Client: What stands out at this site on the bacterial repressor FrmR?

Consultant: A tyrosine near the end of the chain, offering both an aromatic ring and a hydroxyl on a largely helical, hydrophobic surface. All structures and outcomes here are computed, not measured, and may be mistaken.

Client: Here is the target: MPHSPEEKKQALVRVRRIKGQIAALEQAIENEAECSSLLQQLASVRGAVKGLMTVVLESYLREEFPDTNKRRGSQTKSINDAISIVRSYLR

And the starting nanobody, numbered sequentially: QVQLQESGGGLVQPGGSLRLSCAASGRILDIIFVSWFRQAPGKEREFVATAFFKLGITFYADSVQGRFTVSRDNAKNTVYLQMNSLKPEDTAVYYCAILSRRSGSDVALYWGQGTQVTVSS

A model of the two together, with the target as the first chain:
Amino acid sequence: MPHSPEEKKQALVRVRRIKGQIAALEQAIENEAECSSLLQQLASVRGAVKGLMTVVLESYLREEFPDTNKRRGSQTKSINDAISIVRSYLR
Amino acid sequence: QVQLQESGGGLVQPGGSLRLSCAASGRILDIIFVSWFRQAPGKEREFVATAFFKLGITFYADSVQGRFTVSRDNAKNTVYLQMNSLKPEDTAVYYCAILSRRSGSDVALYWGQGTQVTVSS
């Protein structure tokens, strides 16, 4: 998990946005919104969840394999290349 | 020195199946993730599938969702791409990329040389 206050804050902002989107979806179903509207809202939620997953996966890779010694540049290159691969799946 | 080689490609009819393997020349201690990519003639390389085995997380390109499966044989330290219901648009050179832990927190990213898959009647 993110250890820095800033990483935690950014993750929680994304989570709270998704929570708000889910609450709006619940209300739309209660109000018998048209299926096209519900599908558009679901697509937005899916996009937000995918974005959050990318952030968490990047943090996972950095935390599991920290580059605390920049003098070992091969480790940094492998991790940066791996993060670039992760980003390609989600965008 | 670790090198990856994909195998299991070939010519197959539409609707058929193939299983690609990604095997290392050396010992890989711990696979963090495997990703599969493909490149068709005249096109850019595109993402196909990935697995973070310890996390139990997989991603698939929309074009292969439900037809392709990434798996691992723990005993052989080999990863697979099972391809079912193959279509002509799946024709490409397929590549694996493996992020592996070598020792402690030392990691390395390896790429395979590619294997040709051709789907044609």

True or false: L to F at binder position 55, in CDR2 against target Y60, would outperform this baseline.

Consultant: True, it is predicted to, and it becomes the baseline. The ring keeps Y60 and may suit that aromatic partner better. Neighboring binder residues also gain target M53, L57 and V86.

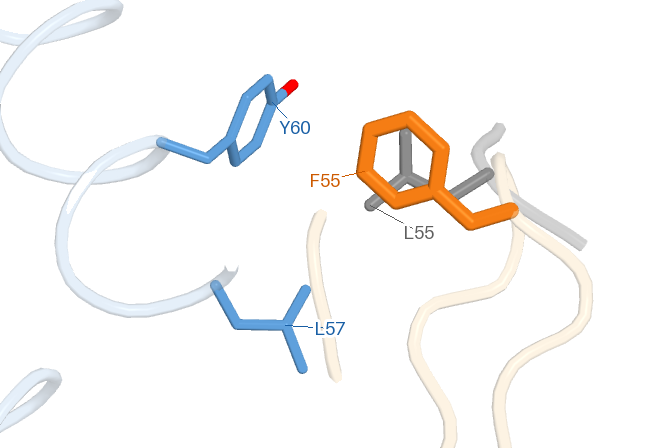
L to F at position 55 near target L57 and Y60, with the old side chain gray, the new one orange and target residues blue. Each close-up shows one of several predicted models, with close polar atoms joined by dashes; the discussion ignores those that don't recur across predictions.

Client: Is F to W at position 55, still facing target Y60, an improvement?

Consultant: No, a predicted step backward. Tryptophan keeps Y60, but other binder residues lose target K50, L57 and V86, so its bulk may displace the loop.

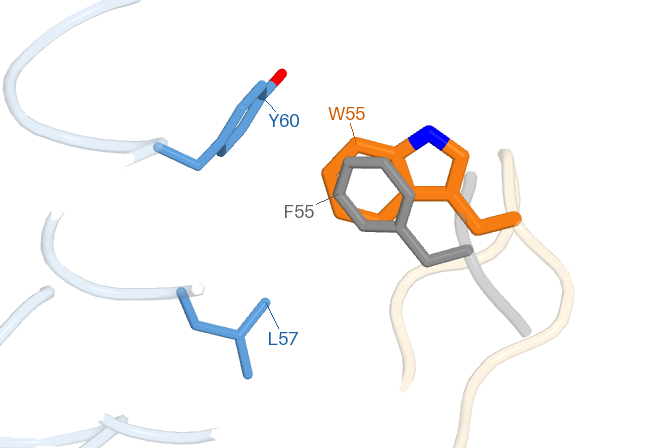
F to W at position 55, with target L57 and Y60.

Client: Could I to L at position 32 plus V to I at position 107 boost binding? Both touch target F65, and the valine also meets Q75 and I79.

Consultant: No, the pair likely reduces it. Both retain their partners, but contacts elsewhere reshuffle, with binder L99 losing target A82 and binder L109 losing target I85. Neither mutation can be singled out.

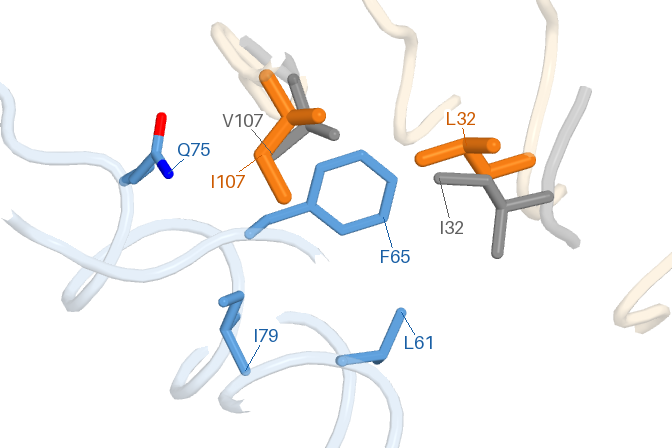
I to L at position 32 and V to I at position 107, with target L61, F65, Q75 and I79.

Client: Suppose we take V to A at position 107, in CDR3, where the backbone hydrogen-bonds to target Q75. An upgrade?

Consultant: Yes, a predicted upgrade, and the new baseline. Alanine keeps only target F65, so the contacts don't explain the gain. Perhaps a smaller side chain lets the loop settle.

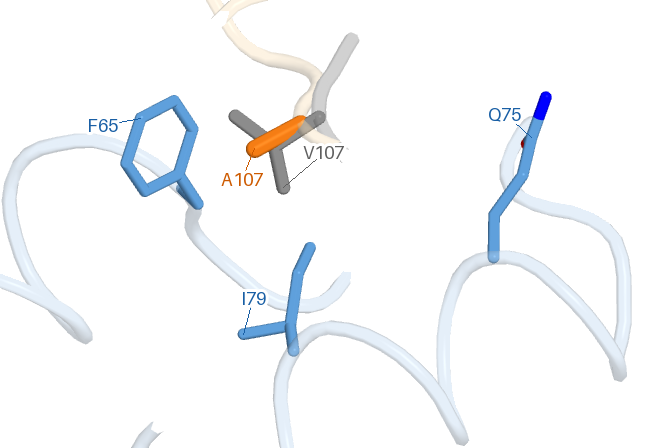
V to A at position 107, with target F65, Q75 and I79.

Client: True or false: F to K at position 33, in CDR1 against target A82 and I85, would beat the baseline.

Consultant: False, it is predicted to fall far short, with no reliable binding arrangement. A charge is probably poorly tolerated on this nonpolar patch.

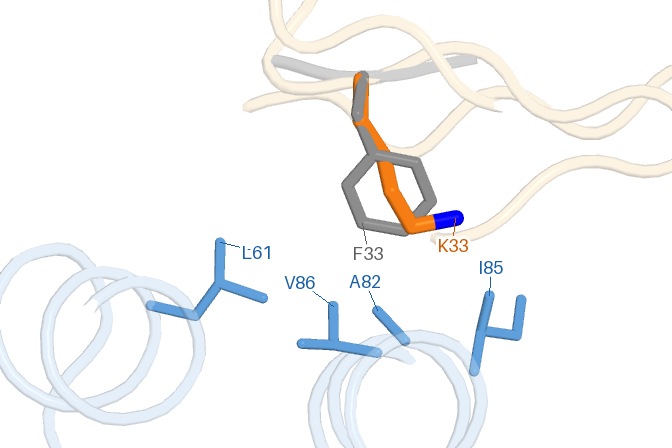
F to K at position 33, laid onto the earlier pose, with target L61, A82, I85 and V86.

Client: Is L to G at position 99 with A to K at position 107 an improvement? They touch target A82 and F65, respectively.

Consultant: No, a large predicted step backward. Lysine hydrogen-bonds to the target's E64 backbone, but glycine only grazes F65, and the binder shifts. Lost hydrophobic support, added bulk or both could be responsible.

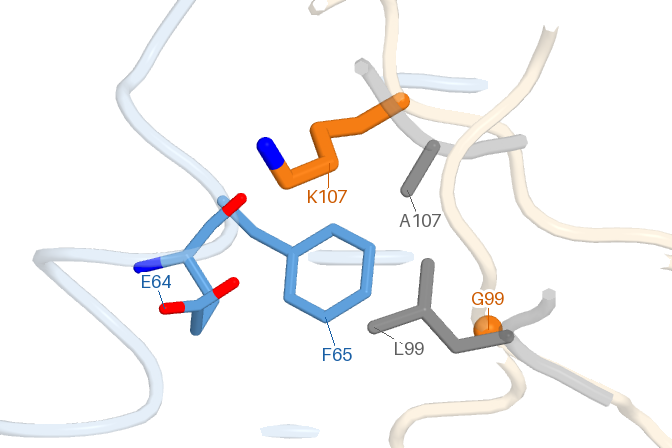
L to G at position 99 and A to K at position 107, with target E64 and F65 and the old binder laid onto the new pose.

Client: Could L to I at position 99, over target A82, strengthen binding?

Consultant: No, it likely weakens it greatly. Isoleucine keeps A82 and adds target L61, but binder L109 loses its packing and backbone hydrogen bond with target S78. Branching nearer the backbone may distort CDR3.

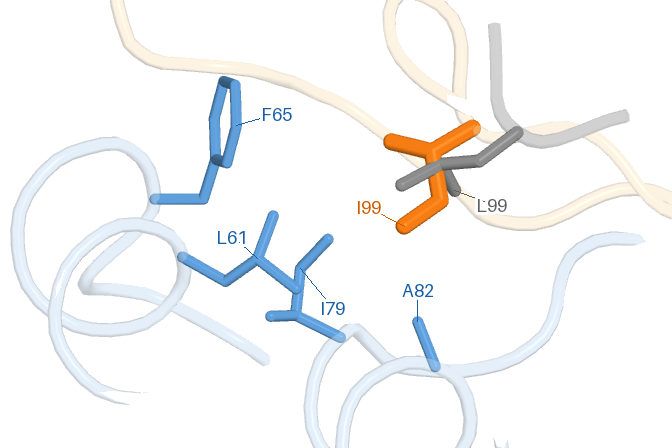
L to I at position 99, with target L61, F65, I79 and A82.

Client: Suppose we swap L to T at position 109, which lies against target S78, D81 and I85. An upgrade?

Consultant: No, a predicted downgrade. Threonine hydrogen-bonds to the S78 backbone and keeps D81, but loses I85. It is probably too short and polar to cover that stretch of helix.

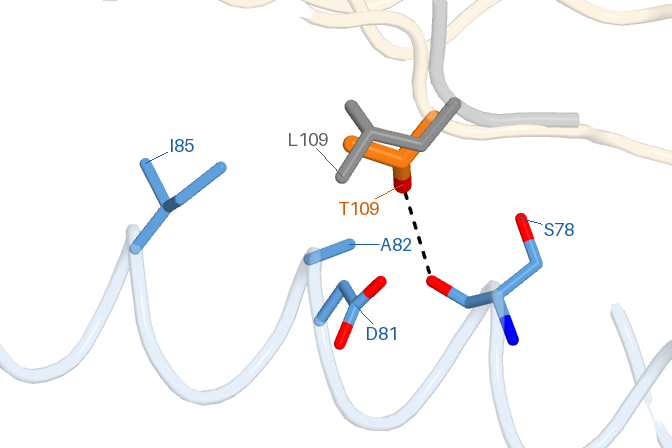
L to T at position 109, with target S78, D81, A82 and I85.

Client: True or false: G to Q at position 104 with A to Q at position 107 would outperform the baseline. The glycine brushes target E64 and F65, and the alanine touches F65.

Consultant: False, it is expected to underperform. Binder Q104 finds no stable partner, and Q107 merely retains F65. The larger polar side chains seem to add little.

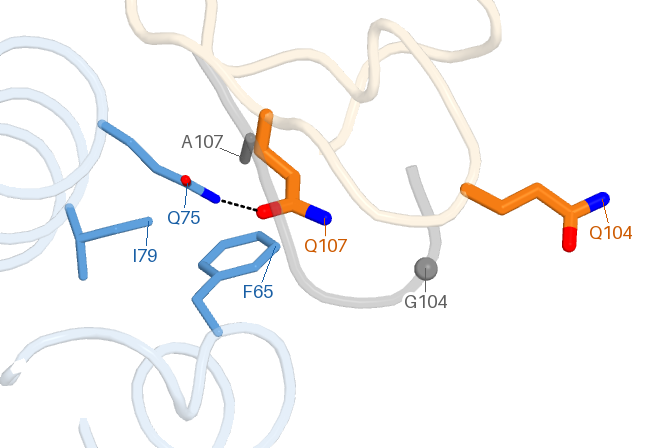
G to Q at position 104 and A to Q at position 107, with target F65, Q75 and I79.

Client: Is S to G at position 35 with S to N at position 105 an improvement? The first grazes target I85, and the second's backbone hydrogen-bonds to target R71.

Consultant: No, a predicted setback. Glycine makes no lasting contact, and the backbone bond moves to target Q75. These small changes offer no clear explanation.

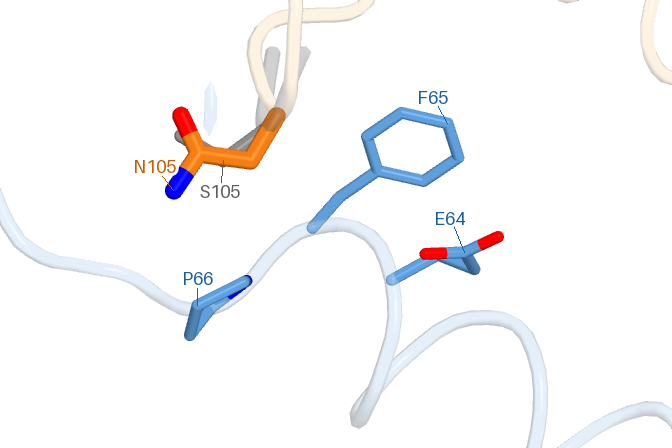
S to N at position 105, with target E64, F65 and P66.

Client: Could A to I at position 107, beside target F65, raise affinity?

Consultant: No, it likely lowers it sharply. Isoleucine adds target Q75 and I79, yet binder R101 loses its salt bridge to target E64. Bulk here may push the loop out of place, despite the extra contacts.

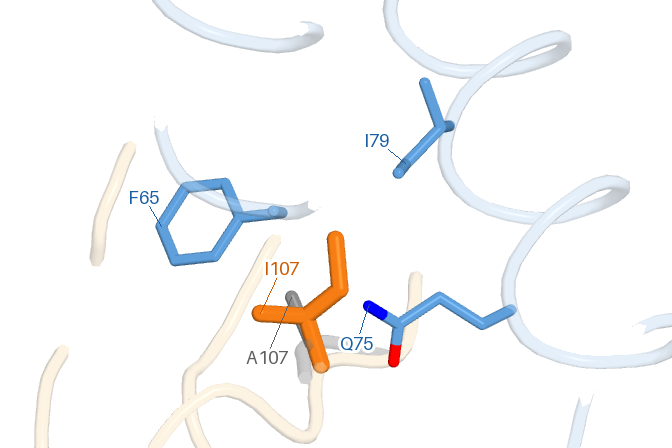
A to I at position 107, with target F65, Q75 and I79.

Client: Suppose we try F to M at position 55, against target Y60. An upgrade?

Consultant: No, a computed downgrade. Methionine still reaches Y60, but a flexible chain probably matches it less well than a flat ring.

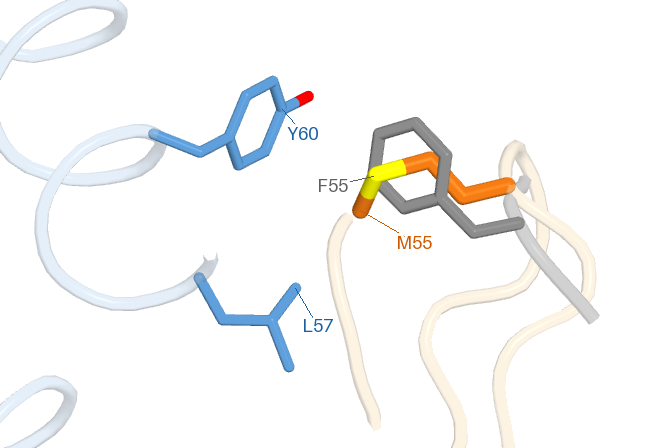
F to M at position 55, with target L57 and Y60.

Client: True or false: F to L at position 52 with A to S at position 108 would beat the baseline. The ring touches target L57, and the alanine skims target S78.

Consultant: False, it is predicted to trail. Both keep their partners, but binder I57 and F59 lose target L57. The smaller leucine may support CDR2 less well, though serine could contribute.

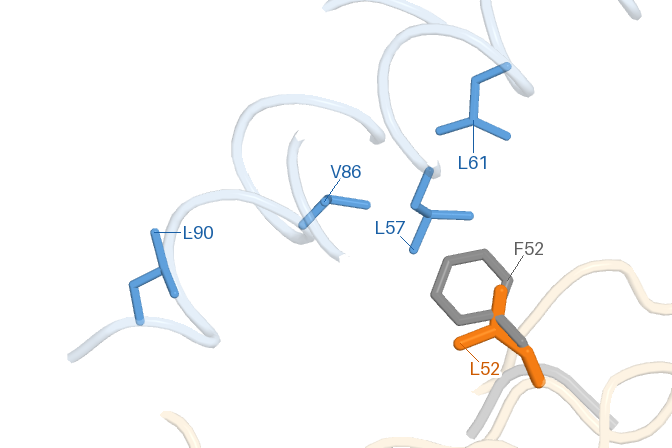
F to L at position 52, with target L57, L61, V86 and L90.

Client: Is S to P at position 105, whose backbone bonds to target R71, an improvement?

Consultant: No, it is predicted to be on par, so the baseline stays. The bond switches to target Q75. Contact through the backbone may explain why proline is tolerated.

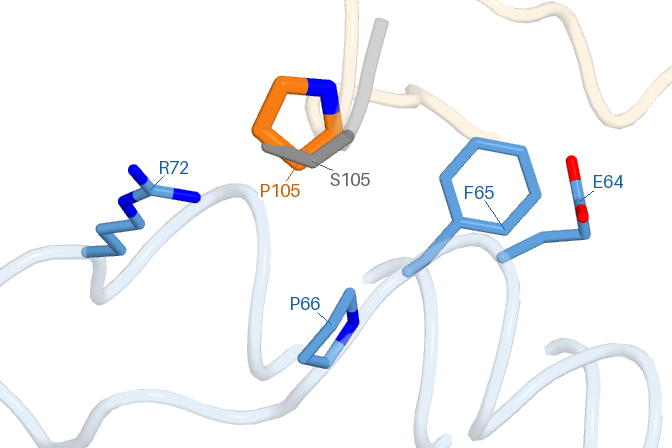
S to P at position 105, with target E64, F65, P66 and R72.

Client: Could F to W at position 52 plus D to E at position 106 boost binding? The ring touches target L57, and the aspartate hydrogen-bonds to target Q75.

Consultant: Yes, the pair likely boosts it and becomes the baseline. Tryptophan spans target L57, Y60, L61, V86 and Y89, and hydrogen-bonds to Y89, as do binder S35 and T50. The longer glutamate forms a salt bridge with target R72. Either mutation, or both, could explain the gain.

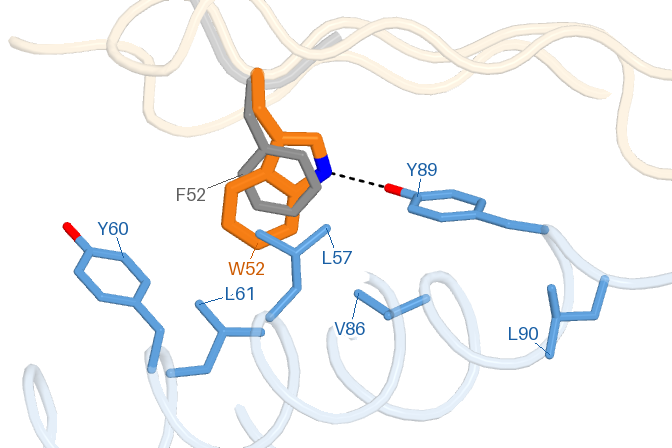
F to W at position 52, with target L57, Y60, L61, V86, Y89 and L90.

Client: Suppose we combine F to I at position 55, on target Y60, with L to N at position 109, on target S78, D81 and I85. An upgrade?

Consultant: No, a steep predicted downgrade. Isoleucine keeps Y60 without a ring, while asparagine retains only S78. Both losses plausibly matter.

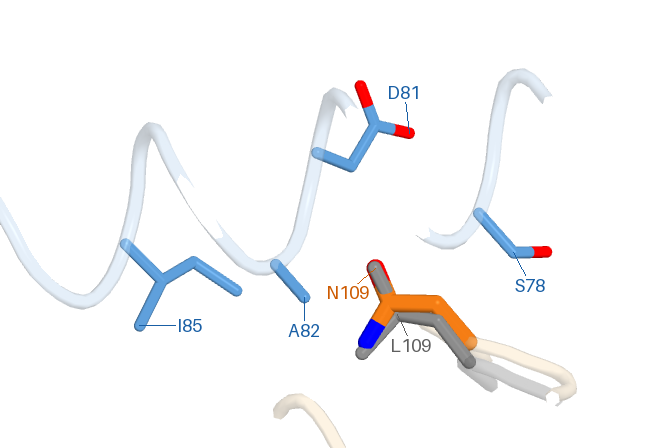
L to N at position 109, with target S78, D81, A82 and I85.

Client: True or false: L to N at position 99, over target A82, would outperform the baseline.

Consultant: False, it is predicted to do far worse, with no trustworthy bound structure. A polar amide probably suits this hydrophobic spot poorly.

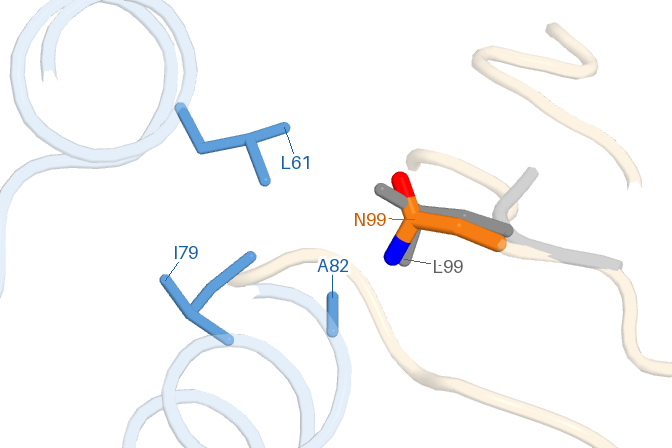
L to N at position 99, laid onto the earlier pose, with target L61, I79 and A82.

Client: Which design is best overall?

Consultant: The one carrying W52, F55, E106 and A107. It is predicted to bind far better than the start, with a confidently modelled interface: QVQLQESGGGLVQPGGSLRLSCAASGRILDIIFVSWFRQAPGKEREFVATAWFKFGITFYADSVQGRFTVSRDNAKNTVYLQMNSLKPEDTAVYYCAILSRRSGSEAALYWGQGTQVTVSS

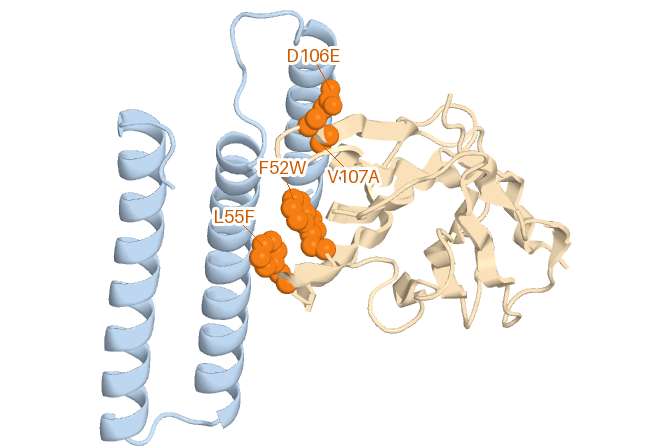
The final complex, with the target pale blue, the binder pale orange and side chains that differ from the start as orange spheres.

Client: So what does this target want?

Consultant: The predictions favor hydrophobic cover for its helices: binder F33 and L99 over target A82, and binder L109 with framework F37 and W111 on target I85. In CDR2, they favor phenylalanine at position 55 against target Y60, and tryptophan at position 52 reaching target Y89, which binder F47, T50 and F59 also surround.

In CDR3, they favor a small residue at position 107 beside target F65, with binder R101 and E106 pairing with target E64 and R72. The support for W52 and E106 is joint. They disfavor charged or polar side chains at positions 33, 99 and 109, bulk at 107, tryptophan at 55, and even isoleucine in place of leucine at 99.